Designing a minibinder against a bacterial DUF433 domain-containing protein

Target, a DUF433 domain-containing protein from Bacteria (possibly one domain of it): MRSRREKVSAPAWARHLTARADVCSGQLCAKGTRVPVAVILDSLAEGASERELLRSYPSLKPVHVRAAIAYAAHLVREEEVVPLVGRADKARREPSRRAG
Starting minibinder, 94 residues: SEEREELKEKFIAAVRTMMKLVEEKKSKKAAEYAAEFAEFISELESAKDADRTMRRAARHAVRVFANAPDEDVAPYKEVYYEMLRIRRRYEALQ

Backbone model:
Amino acid sequence: MRSRREKVSAPAWARHLTARADVCSGQLCAKGTRVPVAVILDSLAEGASERELLRSYPSLKPVHVRAAIAYAAHLVREEEVVPLVGRADKARREPSRRAG
Amino acid sequence: SEEREELKEKFIAAVRTMMKLVEEKKSKKAAEYAAEFAEFISELESAKDADRTMRRAARHAVRVFANAPDEDVAPYKEVYYEMLRIRRRYEALQ
């Protein structure tokens, strides 16, 4: 009998974001809004507070801002691992070097 | 460079298109949005490197686009994506 202690499902932040093509042309956006995650992160990086963001975009909720930040943190950790994970890198069929 | 200047002019034209779309609305916000776009145009016309101003203008267009009623979104969205495409090319030519 197997007891699942670990969750292998999508990260919690993912339920608050969407990348549907019909919403933001495939850009990652806060779910239920037209606000790209990049806009949220760029605004924060330039010194905007969460309160200022929520005023500028009334459709945003605090959970969206936290999800955008969590997504960025995930990418930072994943990039350190993705080059080492080697998922499908050999599946790209990198041809052997042609010594010309 | 000549291509960078052409891209800047195309970006300014896109901002003017956004301004006209916004001004067609009778909302009290329309005058504020238009005035801010006019300031971005002035900055773009005087800037040696327009990258930051283009990013700020595109982000301002998101405020228009993201907060608009559903029936107004399509023309704003079209202009916004043109602004993004132009900015990407402009940035790439540094």

The site on the target combines helix residues (Ala21, Asp22, Val23, Val39, Asp42, Ser43, Glu46, Ser56) with loop residues (Ser25, Gln27, Arg34, Val35, Pro36, Tyr57, Pro58, Ser59). It offers a greasy patch around Val39, Pro36 and Tyr57, acidic side chains at Asp42 and Glu46, and a positive charge at Arg34.

The starting binder met this surface with its third and fourth helices. On helix 3, binder Arg59 paired with target Glu46 and lay against Val39, Val62 sat on Pro36, Val39 and Tyr57, and Arg63 rested on Tyr57. The backbones of Phe65, Ala66 and Ala68 hydrogen-bonded to Arg34, while the Asn67 side chain reached the backbone of Ser56. On helix 4, Asp70 formed a salt bridge with Arg34, Val73 packed against the same residue, and Tyr81 bonded to Ser25 and the backbone of Cys24.

Nothing here was tested in a laboratory: the structures and the effects on binding are all computed. Each design below was compared with the parent sequence, meaning the best one up to that point.

1. The first design combined Arg59Lys, Asn67Ser and Ala68Ile, and it ranked far lower than the parent sequence, which was kept. In the parent, Arg59 bridged to target Glu46, Asn67 held the backbone of Ser56, and the backbone of residue 68 bonded to Arg34. The model could not place the new binder reliably, so no new contacts can be read. Serine is shorter than asparagine, which may have cost the reach to Ser56, but three edits came together and none can be singled out.

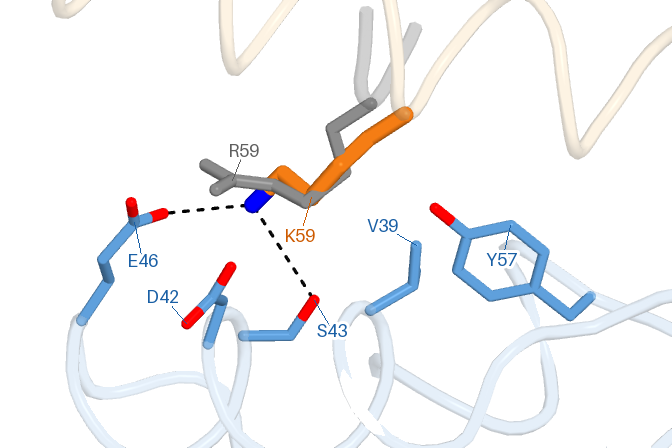
Close-up of Arg59Lys, with the old side chain in gray, the new one in orange and target residues Val39, Asp42, Ser43, Glu46 and Tyr57 in blue. Only one of the repeated predictions is pictured each time, with dashes for its possible hydrogen bonds; a bond that most other predictions lack is treated as absent in the text.

2. Next came a single edit on helix 4, Lys77Phe, which was a much poorer predicted binder; the parent sequence stayed. Lys77 had only loose contact with target Asp22, Val23 and Ser25. Phenylalanine replaced a flexible, charged chain with a bulky aromatic one, and the model no longer gave a trustworthy placement. With no dependable interface to examine, the contacts cannot explain the drop.

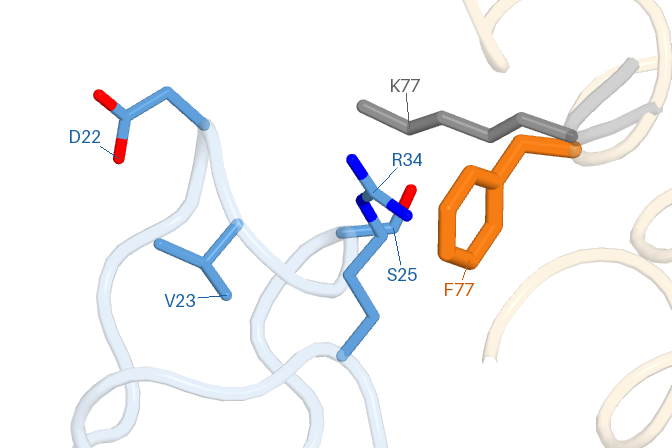
Close-up of Lys77Phe, laid onto the earlier design's pose, near target residues Asp22, Val23, Ser25 and Arg34.

3. Arg63Lys, Phe65Tyr and Tyr80Trp were made together, and the design was superior by the score, so all three edits were carried forward. Lys63 touched target Ser56 as well as Tyr57. Tyr65 kept its backbone bond to Arg34, and its side chain now bonded to the backbone of Cys24, a bond that Tyr81 gave up. Trp80 packed on Cys24, where Tyr80 had only grazed Gln27 and Pro36. Tyrosine's hydroxyl, absent in phenylalanine, probably made the new bond possible, though the gain belongs to the trio.

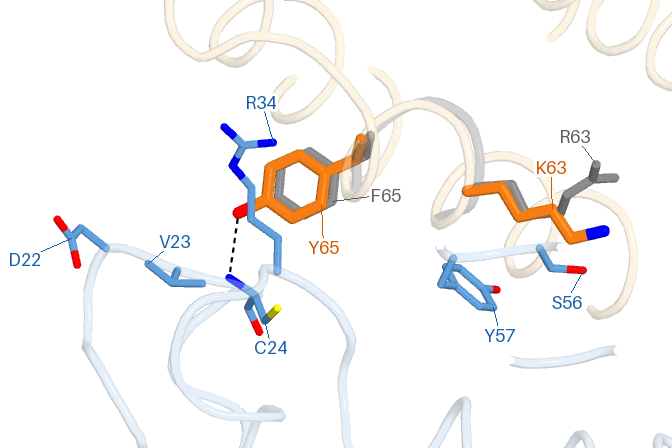
Close-up of Phe65Tyr and Arg63Lys, with target residues Asp22, Val23, Cys24, Arg34, Ser56 and Tyr57.

4. The edit Val62Glu, in the middle of helix 3, was predicted to be damaging, and the parent sequence was retained. Val62 had packed on target Pro36 and Val39. Glu62 still touched Val39 and gained a hydrogen bond to Tyr57, but it left Pro36, and the backbone bond from Ala66 to Arg34 disappeared. A likely reason is that a charged side chain is a poor match for a greasy patch, even with one new polar contact.

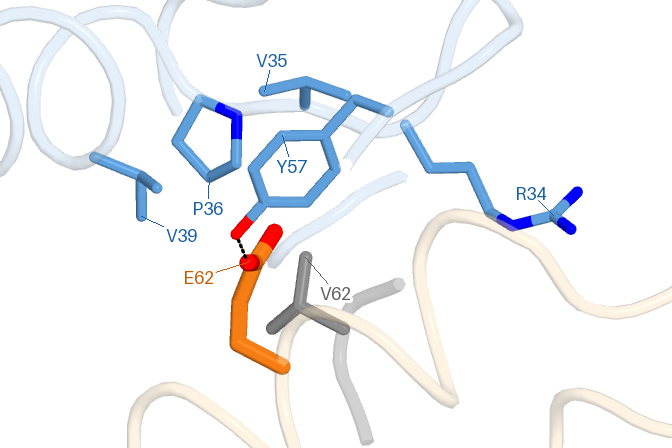
Close-up of Val62Glu, with target residues Arg34, Val35, Pro36, Val39 and Tyr57.

5. Val15Ile, on helix 1, was predicted to be tolerated, with no real change in rank, and it was not carried forward. Neither side chain had a steady contact with the target. The edit added a single carbon group away from the interface, so a neutral result is what one would expect.

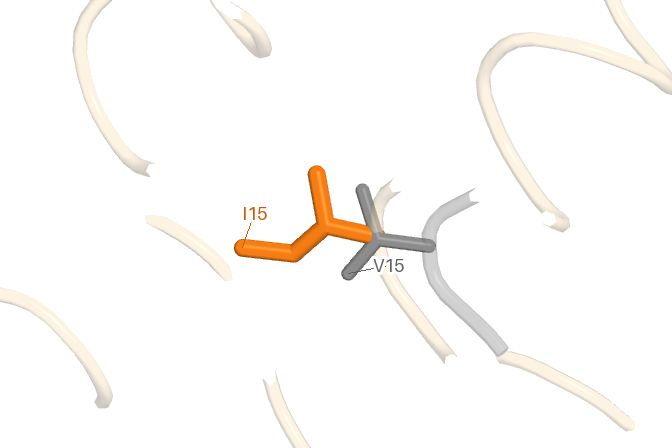
Close-up of Val15Ile, where no target residue lies close enough to be drawn.

6. Position 62 was edited again, this time as Val62Thr, and the design ranked higher; threonine joined the parent sequence. Thr62 kept the contact with target Val39 but lost the one with Pro36. Elsewhere Arg59 gained a hydrogen bond to Ser43, while Tyr65 lost its contacts with Cys24. Threonine is close to valine in size, which may be why the Val39 contact survived, but this mix of gains and losses does not settle why it should beat valine.

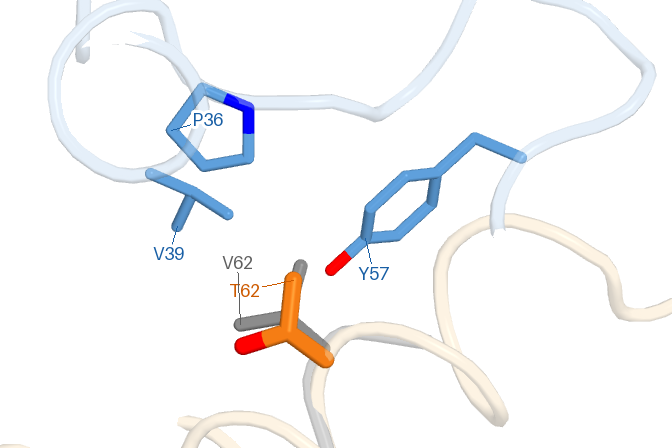
Close-up of Val62Thr, with target residues Pro36, Val39 and Tyr57.

7. With Tyr65Leu, the design fell far below the parent sequence by the score and was dropped. Tyr65 had packed its side chain on target Arg34 while its backbone bonded to the same residue. Leu65 kept only the backbone bond, and a new contact between Thr62 and Pro36 did not make up the difference. Leucine has neither an aromatic ring nor a polar group, which probably left it little to offer beside Arg34.

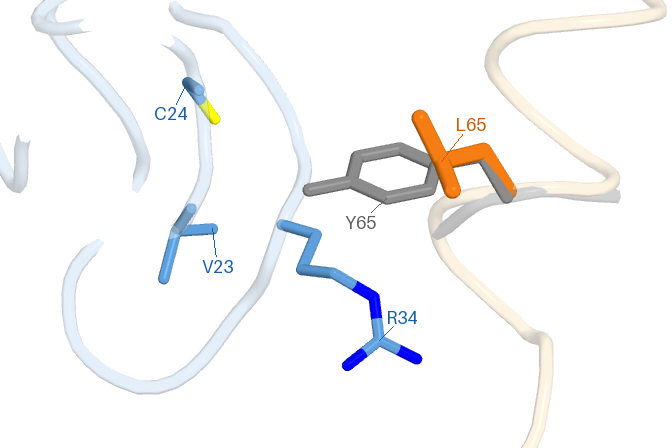
Close-up of Tyr65Leu, with target residues Val23, Cys24 and Arg34.

8. Lys77Phe was tried once more, now in the updated parent sequence, and it scored about level; lysine was kept. Lys77 had been bonding to the backbone of target Asp22. Phe77 packed on Ser25 instead, Tyr65 regained its contacts with Cys24, and Asn67 touched Tyr57, while Trp80 left Pro36. The exchange of contacts looks roughly even, in keeping with the result. The contacts do not show why the same edit did so badly in the starting sequence.

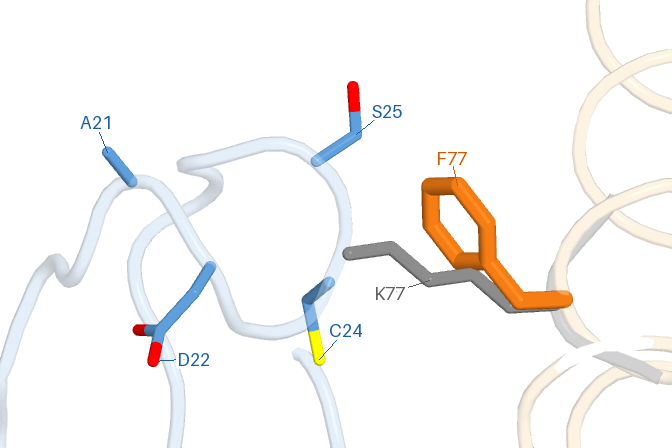
Close-up of Lys77Phe in the updated parent sequence, with target residues Ala21, Asp22, Cys24 and Ser25.

9. Arg55Lys, Tyr65Phe and Lys77Ile together made a far poorer predicted binder, so the parent sequence stood. Lys55 did gain a salt bridge with target Glu46. However, the whole binder shifted: Phe65 packed on Pro36 and lost its backbone bond to Arg34, Ile77 moved onto Cys24, and the salt bridge from Asp70 to Arg34 broke. Phenylalanine and isoleucine both removed polar groups, which may have loosened the original placement, but the blame cannot be divided among the edits.

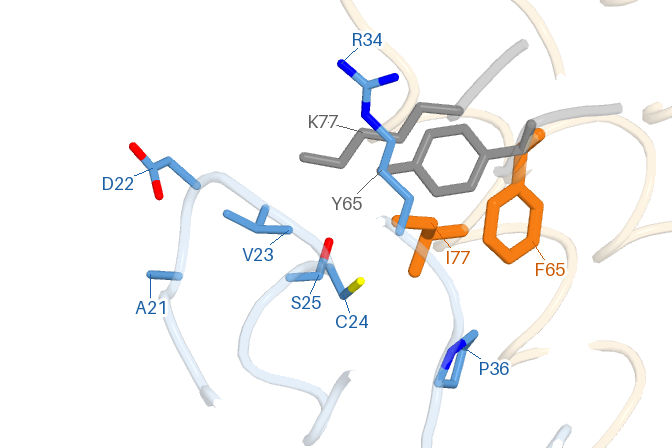
Close-up of Tyr65Phe and Lys77Ile, with target residues Ala21, Asp22, Val23, Cys24, Ser25, Arg34 and Pro36.

10. The combination of Arg59Ala, Tyr81His and Arg88Met was inferior by the score, and none of it was kept. Arg59 had bonded to target Ser43 and bridged to Glu46; Ala59 had only a faint contact with Tyr57. His81 stayed on Ser25 and added a hydrogen bond there, while residue 88 went from a marginal contact with Gln27 to none. Alanine is short and uncharged, so the lost pairing with Glu46 is a plausible cause, though this design does not isolate it.

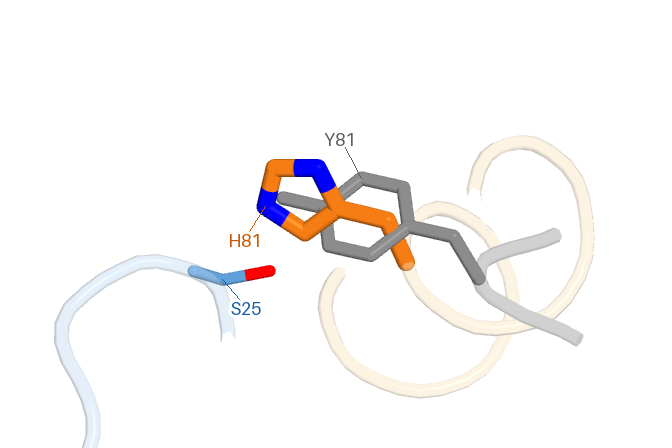
Close-up of Tyr81His, with target residue Ser25.

11. Tyr65Arg came out about even with the parent sequence, and tyrosine remained. The side chain of Arg65 bonded to the backbone of target Val23, and its backbone still bonded to Arg34. On the other hand, it placed one positive charge near another, at Arg34, and Lys77 lost its bond to Asp22. The new hydrogen bond may have offset the like charges.

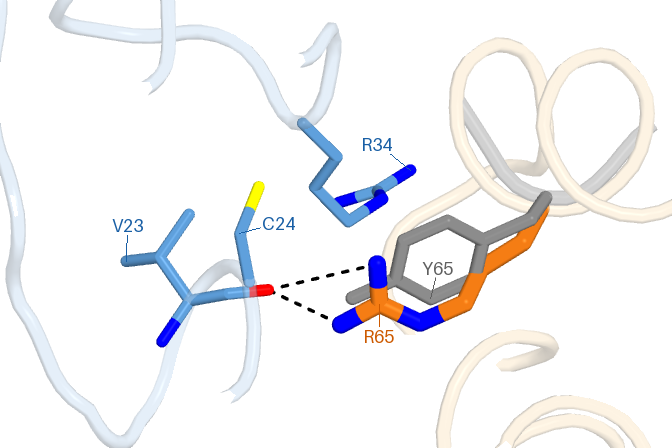
Close-up of Tyr65Arg, with target residues Val23, Cys24 and Arg34.

12. Arg59Met, Lys63Arg and Tyr65Phe were introduced together, and the design ranked lower than the parent sequence, which was kept. Met59 lay only loosely near target Val39, Asp42, Ser43, Glu46 and Tyr57, without the former hydrogen bond or salt bridge. Arg63 kept Tyr57 but not Ser56, while Phe65 packed on Val23 and Arg34. Methionine carries no charge to pair with Glu46, which may account for part of the loss; the other two edits could also have contributed.

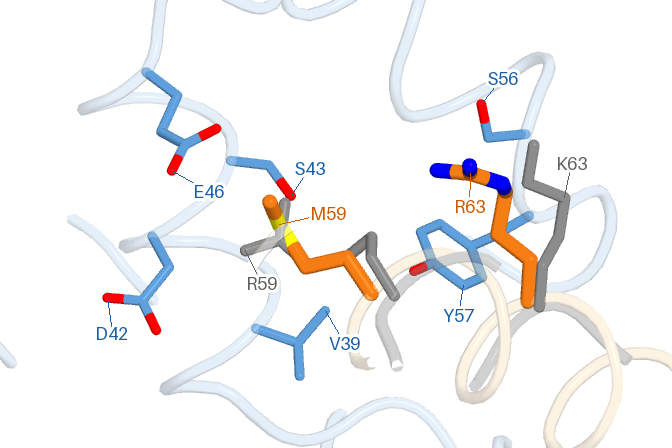
Close-up of Arg59Met and Lys63Arg, with target residues Val39, Asp42, Ser43, Glu46, Ser56 and Tyr57.

13. Tyr65Val was expected to hurt binding, and it was not adopted. As with leucine, the backbone bond to target Arg34 remained while the side chain's packing on that residue vanished. Valine is smaller than tyrosine and has no polar group, so it probably left this part of the surface poorly covered.

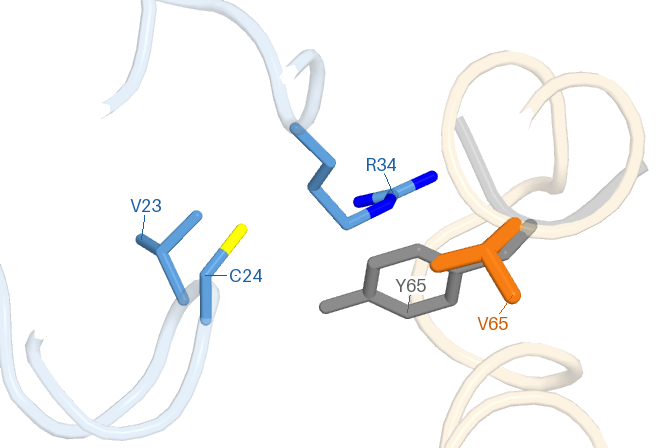
Close-up of Tyr65Val, with target residues Val23, Cys24 and Arg34.

14. Tyr65Glu was a poorer predicted binder than the parent sequence, and tyrosine stayed. Glu65 formed a salt bridge with target Arg34 and kept the backbone bond. Yet Arg59 lost its bond to Ser43, Lys77 its bond to Asp22, and Trp80 its contact with Pro36. Opposite charges suit each other, but here the pairing apparently did not repay those losses.

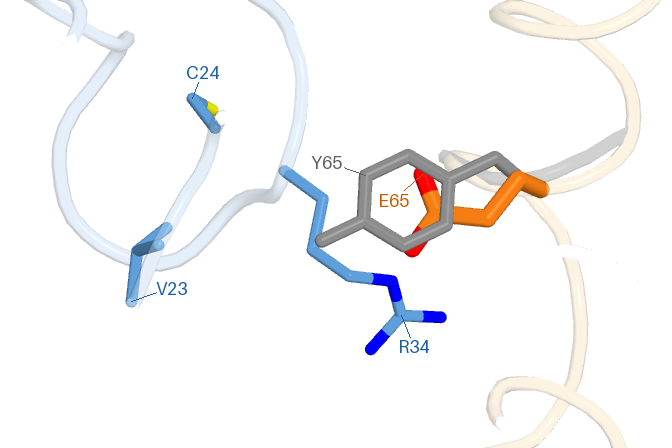
Close-up of Tyr65Glu, with target residues Val23, Cys24 and Arg34.

15. Asp70Pro, on helix 4, made little difference to the score, and aspartate was kept. Asp70 had formed a salt bridge with target Arg34, whereas Pro70, being uncharged, had no steady contact. The neutral outcome suggests that this salt bridge adds little to predicted binding, perhaps because Arg34 is held by several other binder residues.

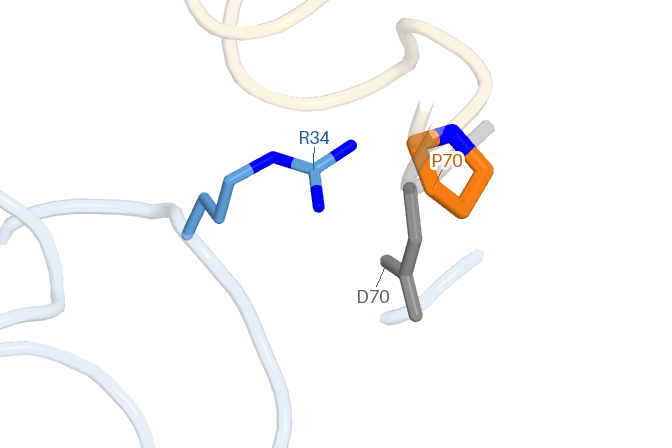
Close-up of Asp70Pro, with target residue Arg34.

16. Ala68Lys, in the loop between helices 3 and 4, was predicted to be tolerated, neither better nor worse, and the parent sequence was unchanged. Residue 68 bonds to target Arg34 through its backbone, and that bond persisted. Thr62 also picked up a contact with Pro36. Since the backbone makes the contact, the side chain could probably change without breaking it.

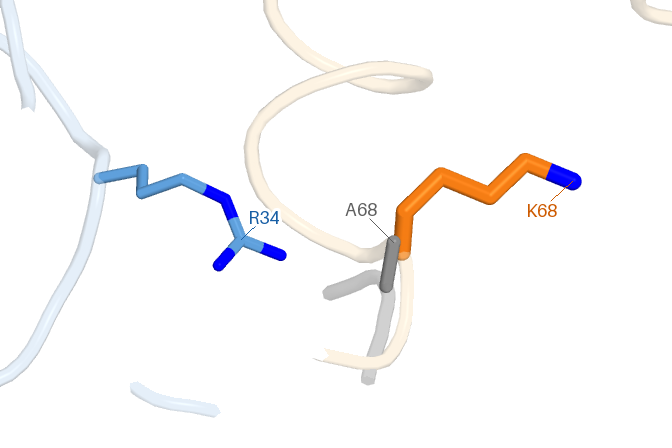
Close-up of Ala68Lys, with target residue Arg34.

17. Lys63Ala, on helix 3, was predicted to be strongly damaging, and lysine was retained. Lys63 had packed on target Ser56 and Tyr57; Ala63 kept only Tyr57, and Arg59 lost its bond to Ser43. Alanine's short side chain probably covers less of this surface, though the listed losses look modest beside so large a drop.

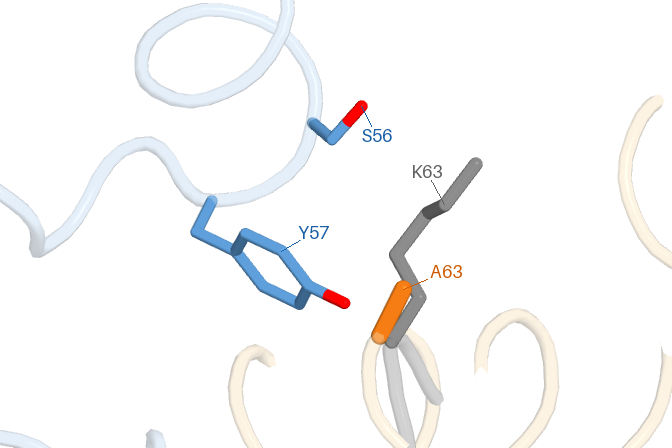
Close-up of Lys63Ala, with target residues Ser56 and Tyr57.

18. Ala68Ser was predicted to be advantageous, and serine entered the parent sequence. The backbone bond to target Arg34 was unchanged, and the serine side chain made no listed contact of its own. The gains lay elsewhere: Arg55 bridged to Glu46, Thr62 reached Tyr57, and Tyr81 packed on Gln27. Any benefit therefore seems indirect, and the contacts do not show how serine brought it about.

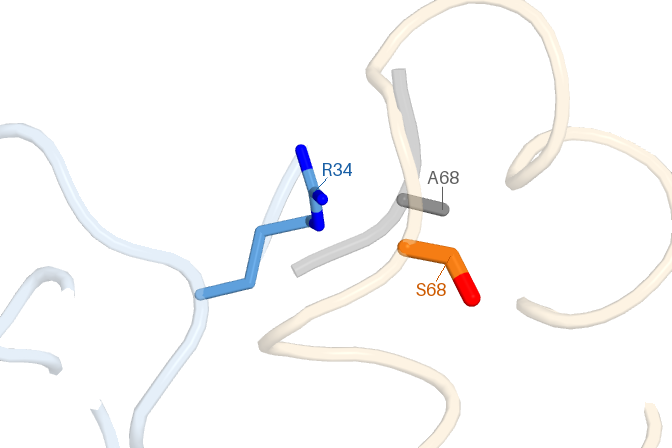
Close-up of Ala68Ser, with target residue Arg34.

That last design was the best of the series: SEEREELKEKFIAAVRTMMKLVEEKKSKKAAEYAAEFAEFISELESAKDADRTMRRAARHATKVYANSPDEDVAPYKEVWYEMLRIRRRYEALQ

It ranked far above the starting sequence and carries Val62Thr, Arg63Lys, Phe65Tyr, Ala68Ser and Tyr80Trp. In its confident predicted interface, Arg55 and Arg59 both pair with target Glu46, Arg87 pairs with Asp42, and the Tyr65 side chain bonds to the backbone of Val23.

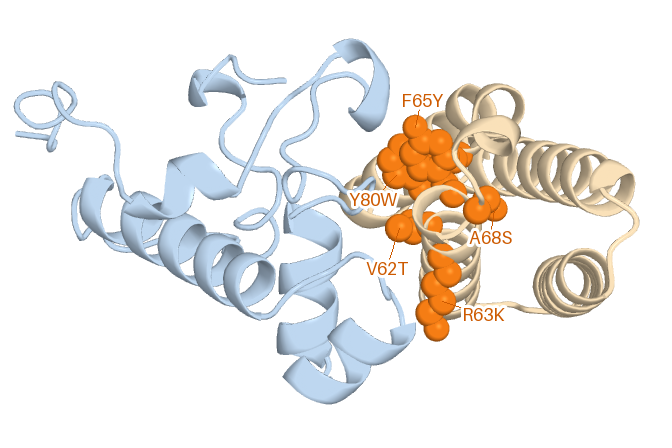
The whole complex, with the target in pale blue, the binder in pale orange, and the side chains that differ from the start shown as orange spheres.

What this target wants from a binder

The predictions favor a helix that lays a mixed surface over Val39, Tyr57 and Arg34. At position 62, a small side chain that can sit on Val39 did best: threonine ranked above valine, and glutamate below it. At position 63, a long side chain seems to matter. Lysine clearly outranked alanine, while its edge over arginine rests on designs with several edits.

Position 65 favors tyrosine. Leucine, valine and glutamate all ranked lower, and arginine only matched it. Phenylalanine appeared only in the weaker starting sequence and in losing combinations, so the case against it is less certain. A salt bridge to Arg34 was not enough to rescue glutamate here, nor was one needed at position 70.

Arginine at position 59 is worth keeping for its pairing with Glu46. Every design that replaced it ranked lower, although other edits were always present. The same caution applies to Asn67, which holds the backbone of Ser56, and to the benefit of tryptophan at position 80. At position 68 the backbone makes the contact, so lysine was tolerated and serine preferred; isoleucine failed only in company.

The things to avoid are greasy, ringless side chains at position 65, a negative charge at position 62, and a cut-back side chain at position 63. Position 77 calls for care, since phenylalanine there was harmful in one parent sequence and neutral in another.